The target is an LTD domain-containing protein from Rothia kristinae, possibly just one domain of it. Its site centres on strands carrying His133, Arg135, Leu146 through Val152, and Lys162, bordered by the loop residues Asp86, Asp132, Val145, Thr154 and Cys164, as numbered in the sequence below.

Target sequence: MEPMPFLYSRSLRTAAAAAALAVLIPAATMAPADAAVGKPVDIVKIRYDLPGNDGSGNRQYVQEFIQLRNVSGRPVNLTGYRVQDDGAKHTFAFPRNFVLGAGKTVEVHSGKGRATGSIQYWNTTSFVWNNDHDRATLRDGRGKVLETCGYVGTHAKGGATKTC

Starting binder: QNLTEKEQDKIIKEKFMEIIETGKMNEEEVKELVRKYGKERLERLFIEAIEELKKQKKKVSHAKKLMDAIDKFAKQQ

The two are predicted to dock like this:
């Protein structure tokens, strides 16, 4: 009979149960779980520069976006959540009763367009994200800062995205 | 002698401006700044440093080097 010795029970029992669950979660999916510590919604990325000529007009504006992900493991009501660029020159507020399902993403696009459960719009007549530098701030419905994500542009010809 | 938040910000911004313009960076010092003041505050000061250098018509050639270091050390927190 193996008594509950320090070495045996630690090596065999906890590793079998906990390690199997941890090992079954791919590294990429573990990264979102790690990001969930301390906040329910994460900034995934910012598409701040377009491929080719920058042009001006709604067709160009809507190609910029910031992507958010619900990392809480449960549906999150984003009522009053806000996204701001640097200095809060532009503020986007999620509509009342906007619910983002567990693990789901939503993109908030510059310019104007038809909103859906996965795509929202700043409703601007301009770009939001500066091509040379900017900083996003994500706030919850109480105004608490959940995350910031700053970038410096690379001036890449194929456009540019900051991974947060 | 405890510095006010505003005085701390000024010192950090001036350090960042030097790094952004010259590329001379002490990585251990930046790591300690991230640990002590956090990513959010340093990102704000980083952006302010860029804006100030541009107002002064100075180079911002090494801005990405500094932003990458801040990102790296924040992920180690």
């Amino acid at each position: 009979m193996e008594p509950m010795p320090f070495l045996y029970s630690r090596s065999l029992r906890t590793a079998a149960a906990a390690a199997a669950l941890a090992v079954l979660i791919p590294a990429a999916t573990m990264a979102p779980a790690d990001a969930a510590v301390g906040k329910p919604v994460d900034i995934v990325k910012i598409r701040y520069d377009l491929p080719g000529n920058d042009g001006s007009g709604n067709r160009q504006y809507v190609q910029e976006f910031i992507q958010l992900r619900n990392v809480s493991g449960r549906p999150v009501n984003l009522t009053g959540y806000r996204v701001q660029d640097d200095g809060a020159k532009h503020t986007f507020a999620f509509p009342r009763n906007f619910v983002l399902g567990a693990g789901k993403t939503v993109e908030v696009h510059s310019g104007k367009g038809r909103a859906t459960g996965s795509i929202q719009y700043w409703n601007t007549t301009s770009f939001v994200w500066n091509n040379d530098h900017d900083r996003a701030t994500l706030r919850d419905g109480r105004g608490k800062v959940l995350e910031t994500c700053g970038y410096v542009g690379t001036h890449a010809k194929g456009g540019a995205t900051k991974t947060c | 002698q405890n510095l006010t938040e505003k005085e701390q910000d000024k010192i950090i911004k001036e350090k960042f401006m030097e790094i952004i313009e010259t590329g001379k960076m002490n990585e251990e010092e930046v790591k300690e700044l991230v640990r002590k003041y956090g990513k959010e505050r340093l990102e704000r000061l980083f952006i302010e440093a860029i804006e100030e250098l541009k107002k002064q018509k100075k180079k911002v050639s090494h801005a990405k080097k500094l932003m990458d270091a801040i990102d790296k050390f924040a992920k180690q927190q």

The binder is a 77-residue miniprotein that meets the site with its third and fourth helices. Every mutation is in the binder, and every residue named with a number above 77 belongs to the target. All structures and binding effects here come from computation, not experiment.

What happens with Glu40 to Asp, Ile47 to Val and Lys54 to Arg? On helix 3, Glu40 rests against Val145 and Thr148, Ile47 against His133, and Lys54 touches His133 while forming a salt bridge with Asp132. The variant ranks far lower than the start. It has no reliable docked position, so the cause is unclear.

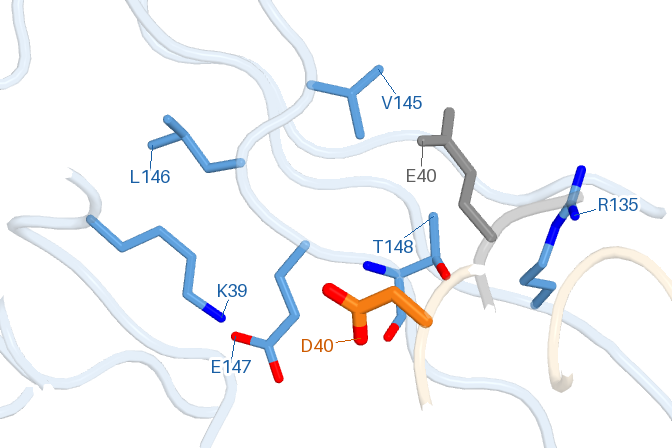
Glu40 to Asp near Val145 and Thr148, with the old side chain gray, the new one orange and target residues blue. Here and below, any dashes link polar atoms that lie close in one sampled model; the text counts only contacts that most of the models share.

How about Lys39 to Glu, Glu43 to Arg and Arg44 to Lys? Lys39 grazes Thr148, and Arg44 lies against Arg135. Glu43 touches Cys149 and hydrogen-bonds to Thr148 and the Gly150 backbone. This trial scores far below the start, with no dependable placement. Arginine may be unable to replace glutamate as a hydrogen-bond acceptor.

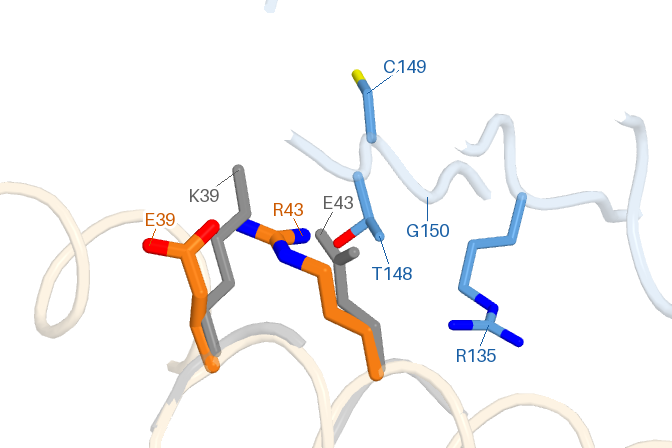
Glu43 to Arg and Lys39 to Glu, overlaid on the earlier pose near Thr148 and Gly150.

What do Lys39 to Phe and Ile47 to His do? They replace a light touch on Thr148 and a contact with His133. Together they are predicted to weaken binding greatly. The binder's position becomes uncertain, and neither ring can be singled out.

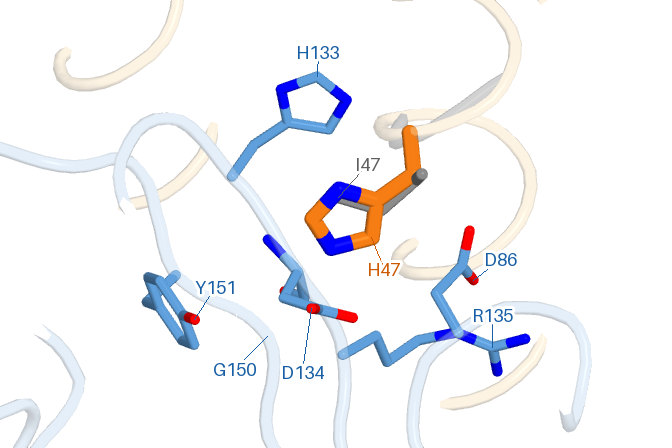
Ile47 to His, overlaid on the earlier pose near His133 and Arg135.

And Ile11 to Glu with Glu40 to Ile? Ile11, on helix 1, has no steady target contact, while Glu40 meets Val145 and Thr148. The pair ranks far higher and becomes the running best. Ile40 sits against Thr148, and Glu11 stays off the interface. A branched hydrocarbon probably suits this valine and threonine patch better than a charge does, though Glu11 could contribute indirectly.

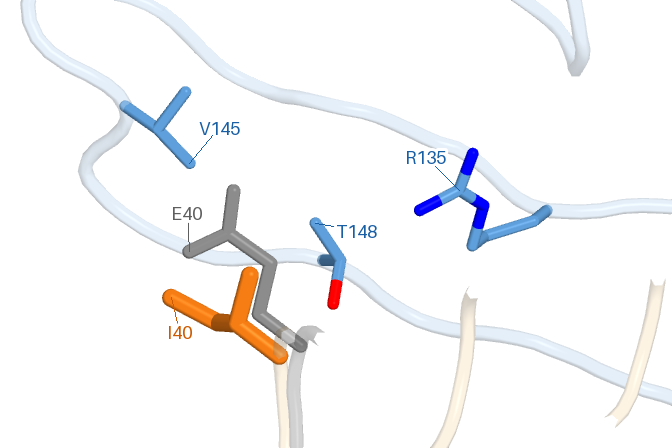
Glu40 to Ile beside Val145 and Thr148.

Where do Arg44 to Met and Glu51 to Tyr lead? Arg44 leans on Arg135, and Glu51 hydrogen-bonds to His133. The result scores far below the running best. Met44 still reaches Arg135, but Tyr51 finds no lasting partner, so the lost hydrogen bond may be part of the cost.

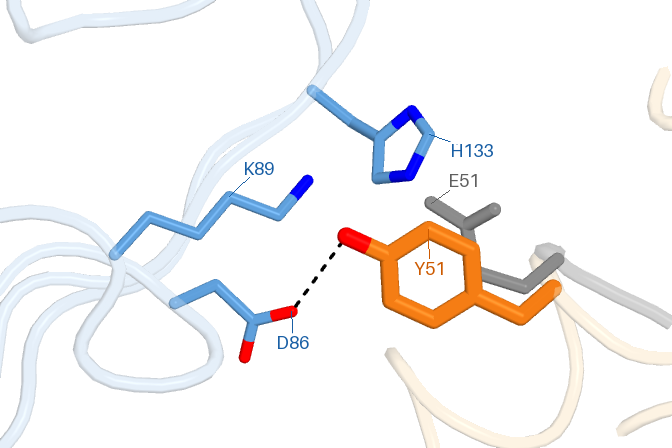
Glu51 to Tyr near Asp86 and His133.

What about Glu43 to Arg with Ile50 to Met? Glu43 holds the strand from Thr148 to Gly150, and Ile50 touches His133. Predicted binding weakens sharply, and no clear binding mode emerges. Both variants with Arg43 have lost out, perhaps because it brings a long positive side chain near the target's Arg135.

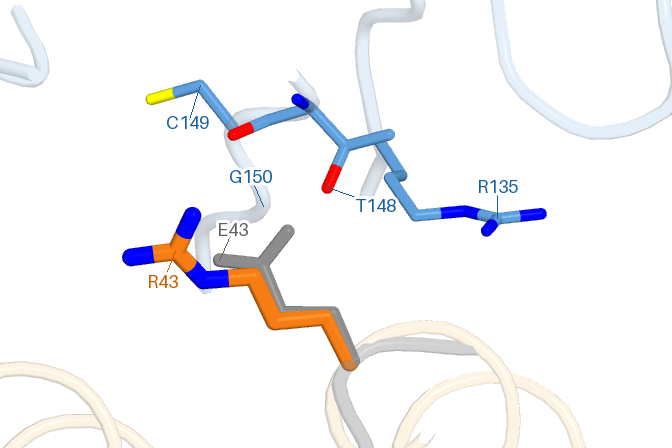
Glu43 to Arg, overlaid on the earlier pose near Arg135 and Thr148.

How does the design respond to Ala63 to Val and Lys64 to Trp? These helix 4 residues contact Val152 and Thr154, respectively. It ranks far lower and cannot be placed with confidence. Both replacements are bulkier, so crowding is a plausible explanation.

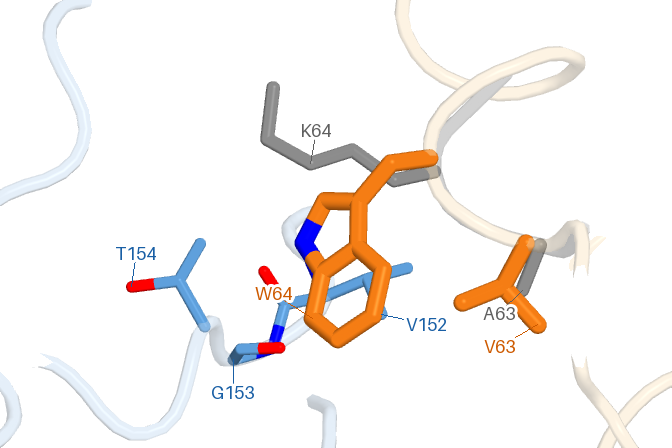
Lys64 to Trp and Ala63 to Val, overlaid on the earlier pose near Val152 and Thr154.

What follows from Glu43 to Asp and Ile47 to Val? Glu43 spans Thr148 to Gly150, while Ile47 touches His133 and Arg135. The variant scores above the running best and replaces it. Asp43 keeps the Thr148 hydrogen bond but leaves Cys149 and Gly150, and Val47 nestles against Asp86 and Arg135. Lys39 gains a hydrogen bond to the Thr148 backbone, and Met67 now reaches Tyr151 and Val152. The shorter side chains may let the helices settle differently. Val47 also appeared in the first trial, so its value may depend on its neighbours.

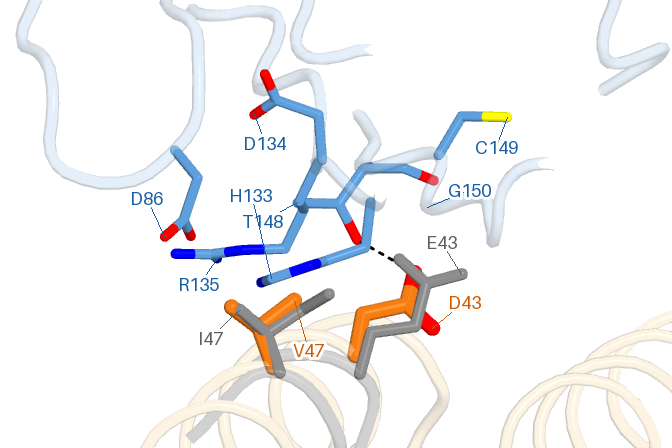
Glu43 to Asp and Ile47 to Val near Asp86, Arg135 and Thr148.

How do Ile40 to Ser and Asp43 to Tyr fare? In the running best, Ile40 covers Val145 and Glu147, and Asp43 hydrogen-bonds to Thr148. They rank far lower, and the binder shifts to a different pose. Ser40 touches Glu147 and hydrogen-bonds to the Thr148 backbone, while Tyr43 lies along Thr148 to Gly150 and reaches Lys162. These new contacts apparently cannot make up for the original fit.

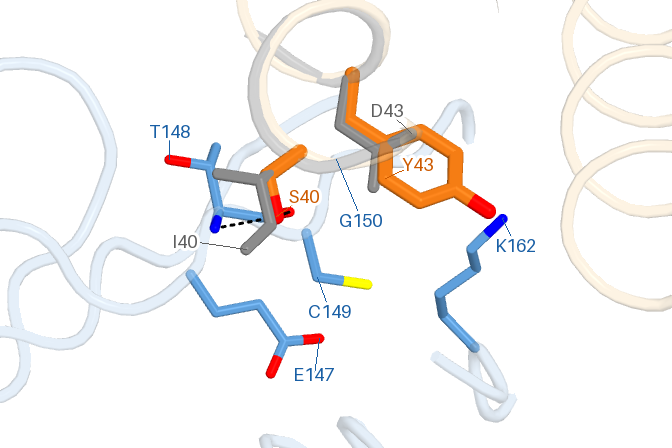
Asp43 to Tyr and Ile40 to Ser near Glu147, Thr148 and Lys162, with the old binder overlaid on the new pose.

What comes of Arg44 to Phe and Phe46 to Arg? Arg44 contacts Arg135, and Phe46 contacts Val152. The exchange is predicted to weaken binding severely, leaving no trustworthy pose. A charge beside nonpolar Val152 could be costly, as could giving up Arg44.

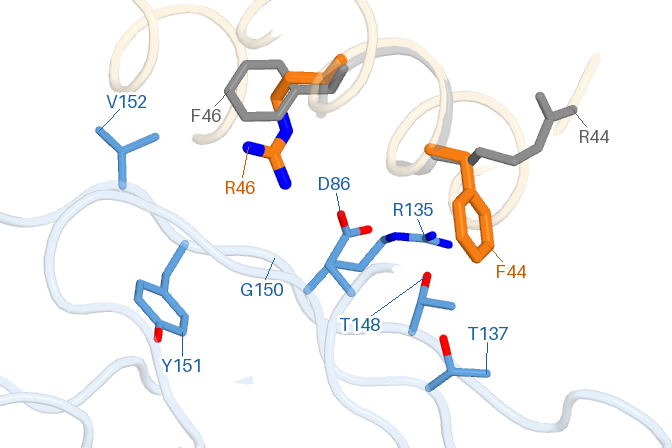
Phe46 to Arg and Arg44 to Phe, overlaid on the earlier pose near Arg135 and Val152.

What if Arg44 to Trp joins Ile50 to Asn and Lys75 to Phe? The original residues touch Arg135, His133 and, faintly, Cys164, in that order. This combination falls far below the running best. Its docking is unresolved, so there are no contacts to explain the drop.

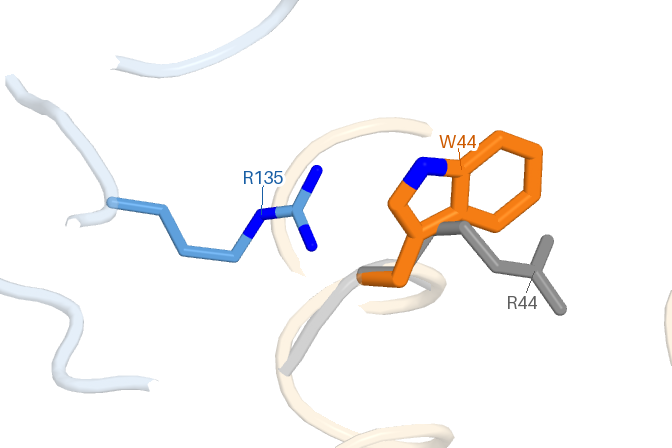
Arg44 to Trp, overlaid on the earlier pose beside Arg135.

How about Asp43 to Trp, Val47 to Gln and Lys64 to Ala? Asp43 bonds to Thr148, Val47 sits by Asp86 and Arg135, and Lys64 brushes Val152 and Thr154. The trial ranks much lower, with no convincing complex. Tryptophan may be too large for a spot where aspartate fits.

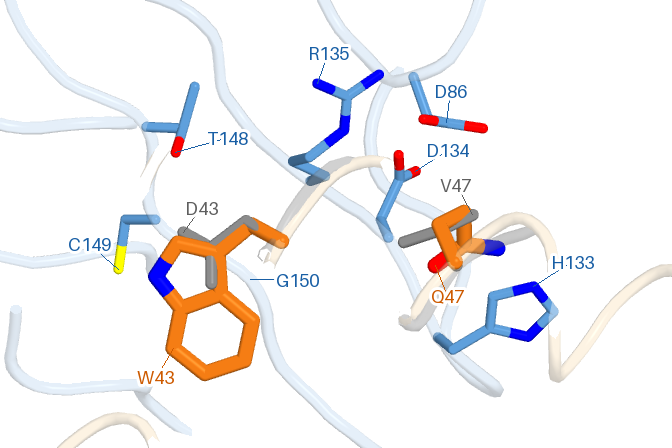
Asp43 to Trp and Val47 to Gln, overlaid on the earlier pose near Arg135 and Thr148.

What do Arg44 to Gln and Glu51 to Phe bring? Arg44 rests on Arg135, and Glu51 now sits near the like-charged Asp86. The variant scores far below the running best. Gln44 keeps the Arg135 contact, while Phe51 makes no steady one. Removing an apparent repulsion is not enough, and the contacts do not explain so large a loss.

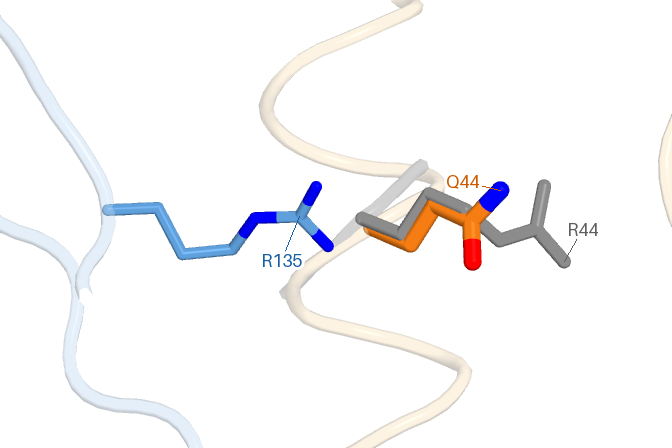
Arg44 to Gln beside Arg135.

And Ile40 to Gly, Asp43 to Glu and Lys64 to Glu? Ile40 meets Val145 and Glu147, Asp43 bonds to Thr148, and Lys64 skims Val152 and Thr154. Predicted binding is far weaker, and the pose is uncertain. Glycine offers no side chain to bury and tends to loosen helices, which may contribute.

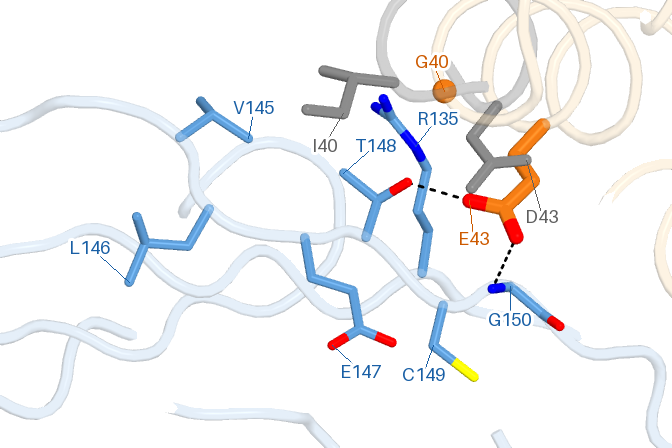
Asp43 to Glu and Ile40 to Gly near Val145, Glu147 and Thr148.

What happens with Ile40 to Glu, Asp43 to Glu and Glu51 to Arg? The old residues lie against Val145 and Glu147, bond to Thr148, and sit near Asp86, respectively. The set ranks far lower, without a credible placement. Arg51 could in principle pair with Asp86, but any benefit may be outweighed by putting Glu40 near the negative Glu147.

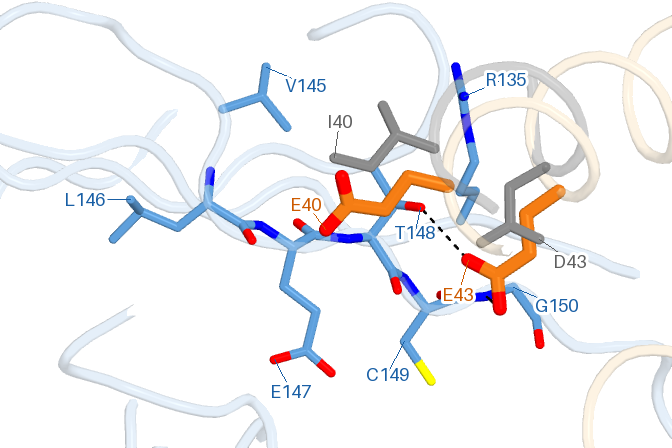
Asp43 to Glu and Ile40 to Glu near Glu147 and Thr148.

Where do Glu5 to Lys, Phe46 to Val and Met67 to Gln take the design? Glu5, on helix 1, has no regular target partner. Phe46 touches Val152, and Met67 touches both Tyr151 and Val152. The mutations are predicted to strengthen binding and give a new running best. Gln67 lies against Gly150, while Lys5 and Val46 make no steady contact. Large hydrophobic groups seem dispensable here, but the contacts do not account for the gain.

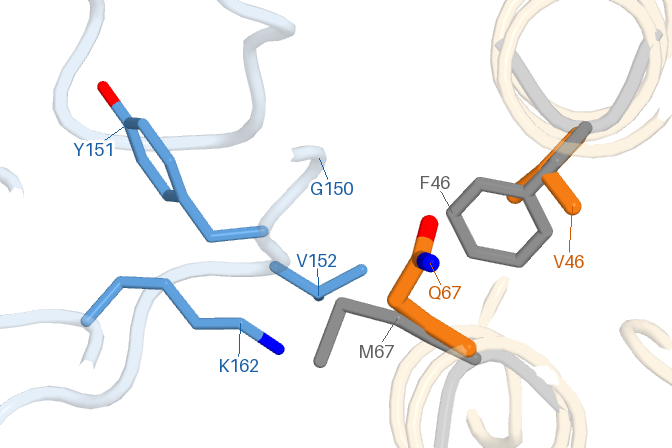
Met67 to Gln and Phe46 to Val near Gly150, Tyr151 and Val152.

What about Ile40 to Glu with Asp43 to Glu? Ile40 covers Val145, Glu147 and Thr148, while Asp43 touches Arg135 and hydrogen-bonds to Thr148. Restoring both starting residues scores far below the running best, and no reliable pose remains. This suggests that the design now depends on Ile40, Asp43 or both.

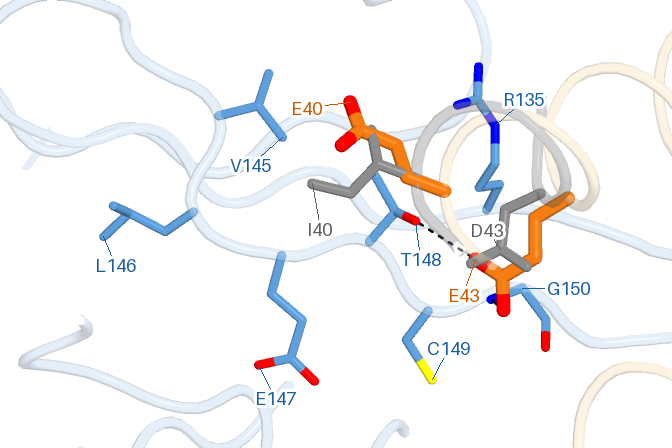
Asp43 to Glu and Ile40 to Glu near Arg135, Val145 and Thr148.

The overall best design carries Glu5 to Lys, Ile11 to Glu, Glu40 to Ile, Glu43 to Asp, Phe46 to Val, Ile47 to Val and Met67 to Gln. It ranks far higher than the start, and its interface is confidently predicted.

Final binder: QNLTKKEQDKEIKEKFMEIIETGKMNEEEVKELVRKYGKIRLDRLVVEAIEELKKQKKKVSHAKKLQDAIDKFAKQQ

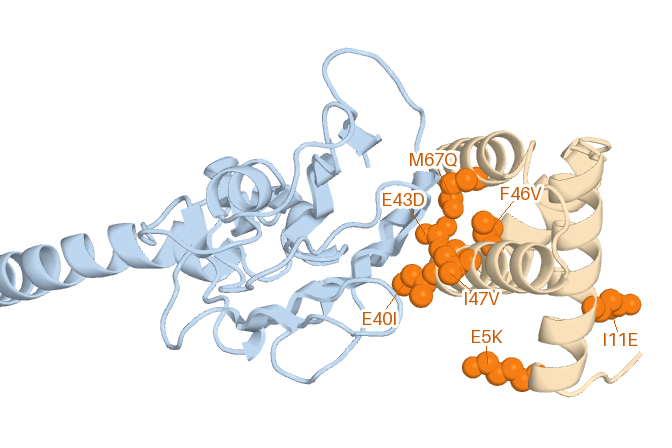
The final complex, with the target pale blue, the binder pale orange and the mutated side chains as orange spheres.

So what does this target want? No mutation was tested alone, so the lessons concern combinations. On helix 3, the predictions favor a branched hydrophobic residue at 40, over Val145, Glu147 and Thr148, and a short acidic one at 43 to hydrogen-bond with Thr148. Lys39 holds that threonine's backbone. A compact valine at 47 fits by Asp86 and Arg135, with Arg44 against Arg135 and Ile50 against His133.

On helix 4, the favored design keeps a small Ala63 and a flexible Lys64 by Val152, with polar Gln67 over Gly150. Salt bridges from Lys54 to Asp132 and from Asp71 to Lys162 complete the interface.

The predictions argue against acidic or tiny residues at 40, arginine or aromatic rings at 43, and added bulk at 63 and 64. Every variant that replaces Arg44 or Glu51 also ranks far lower, so both are best kept, even though each sits near a like charge.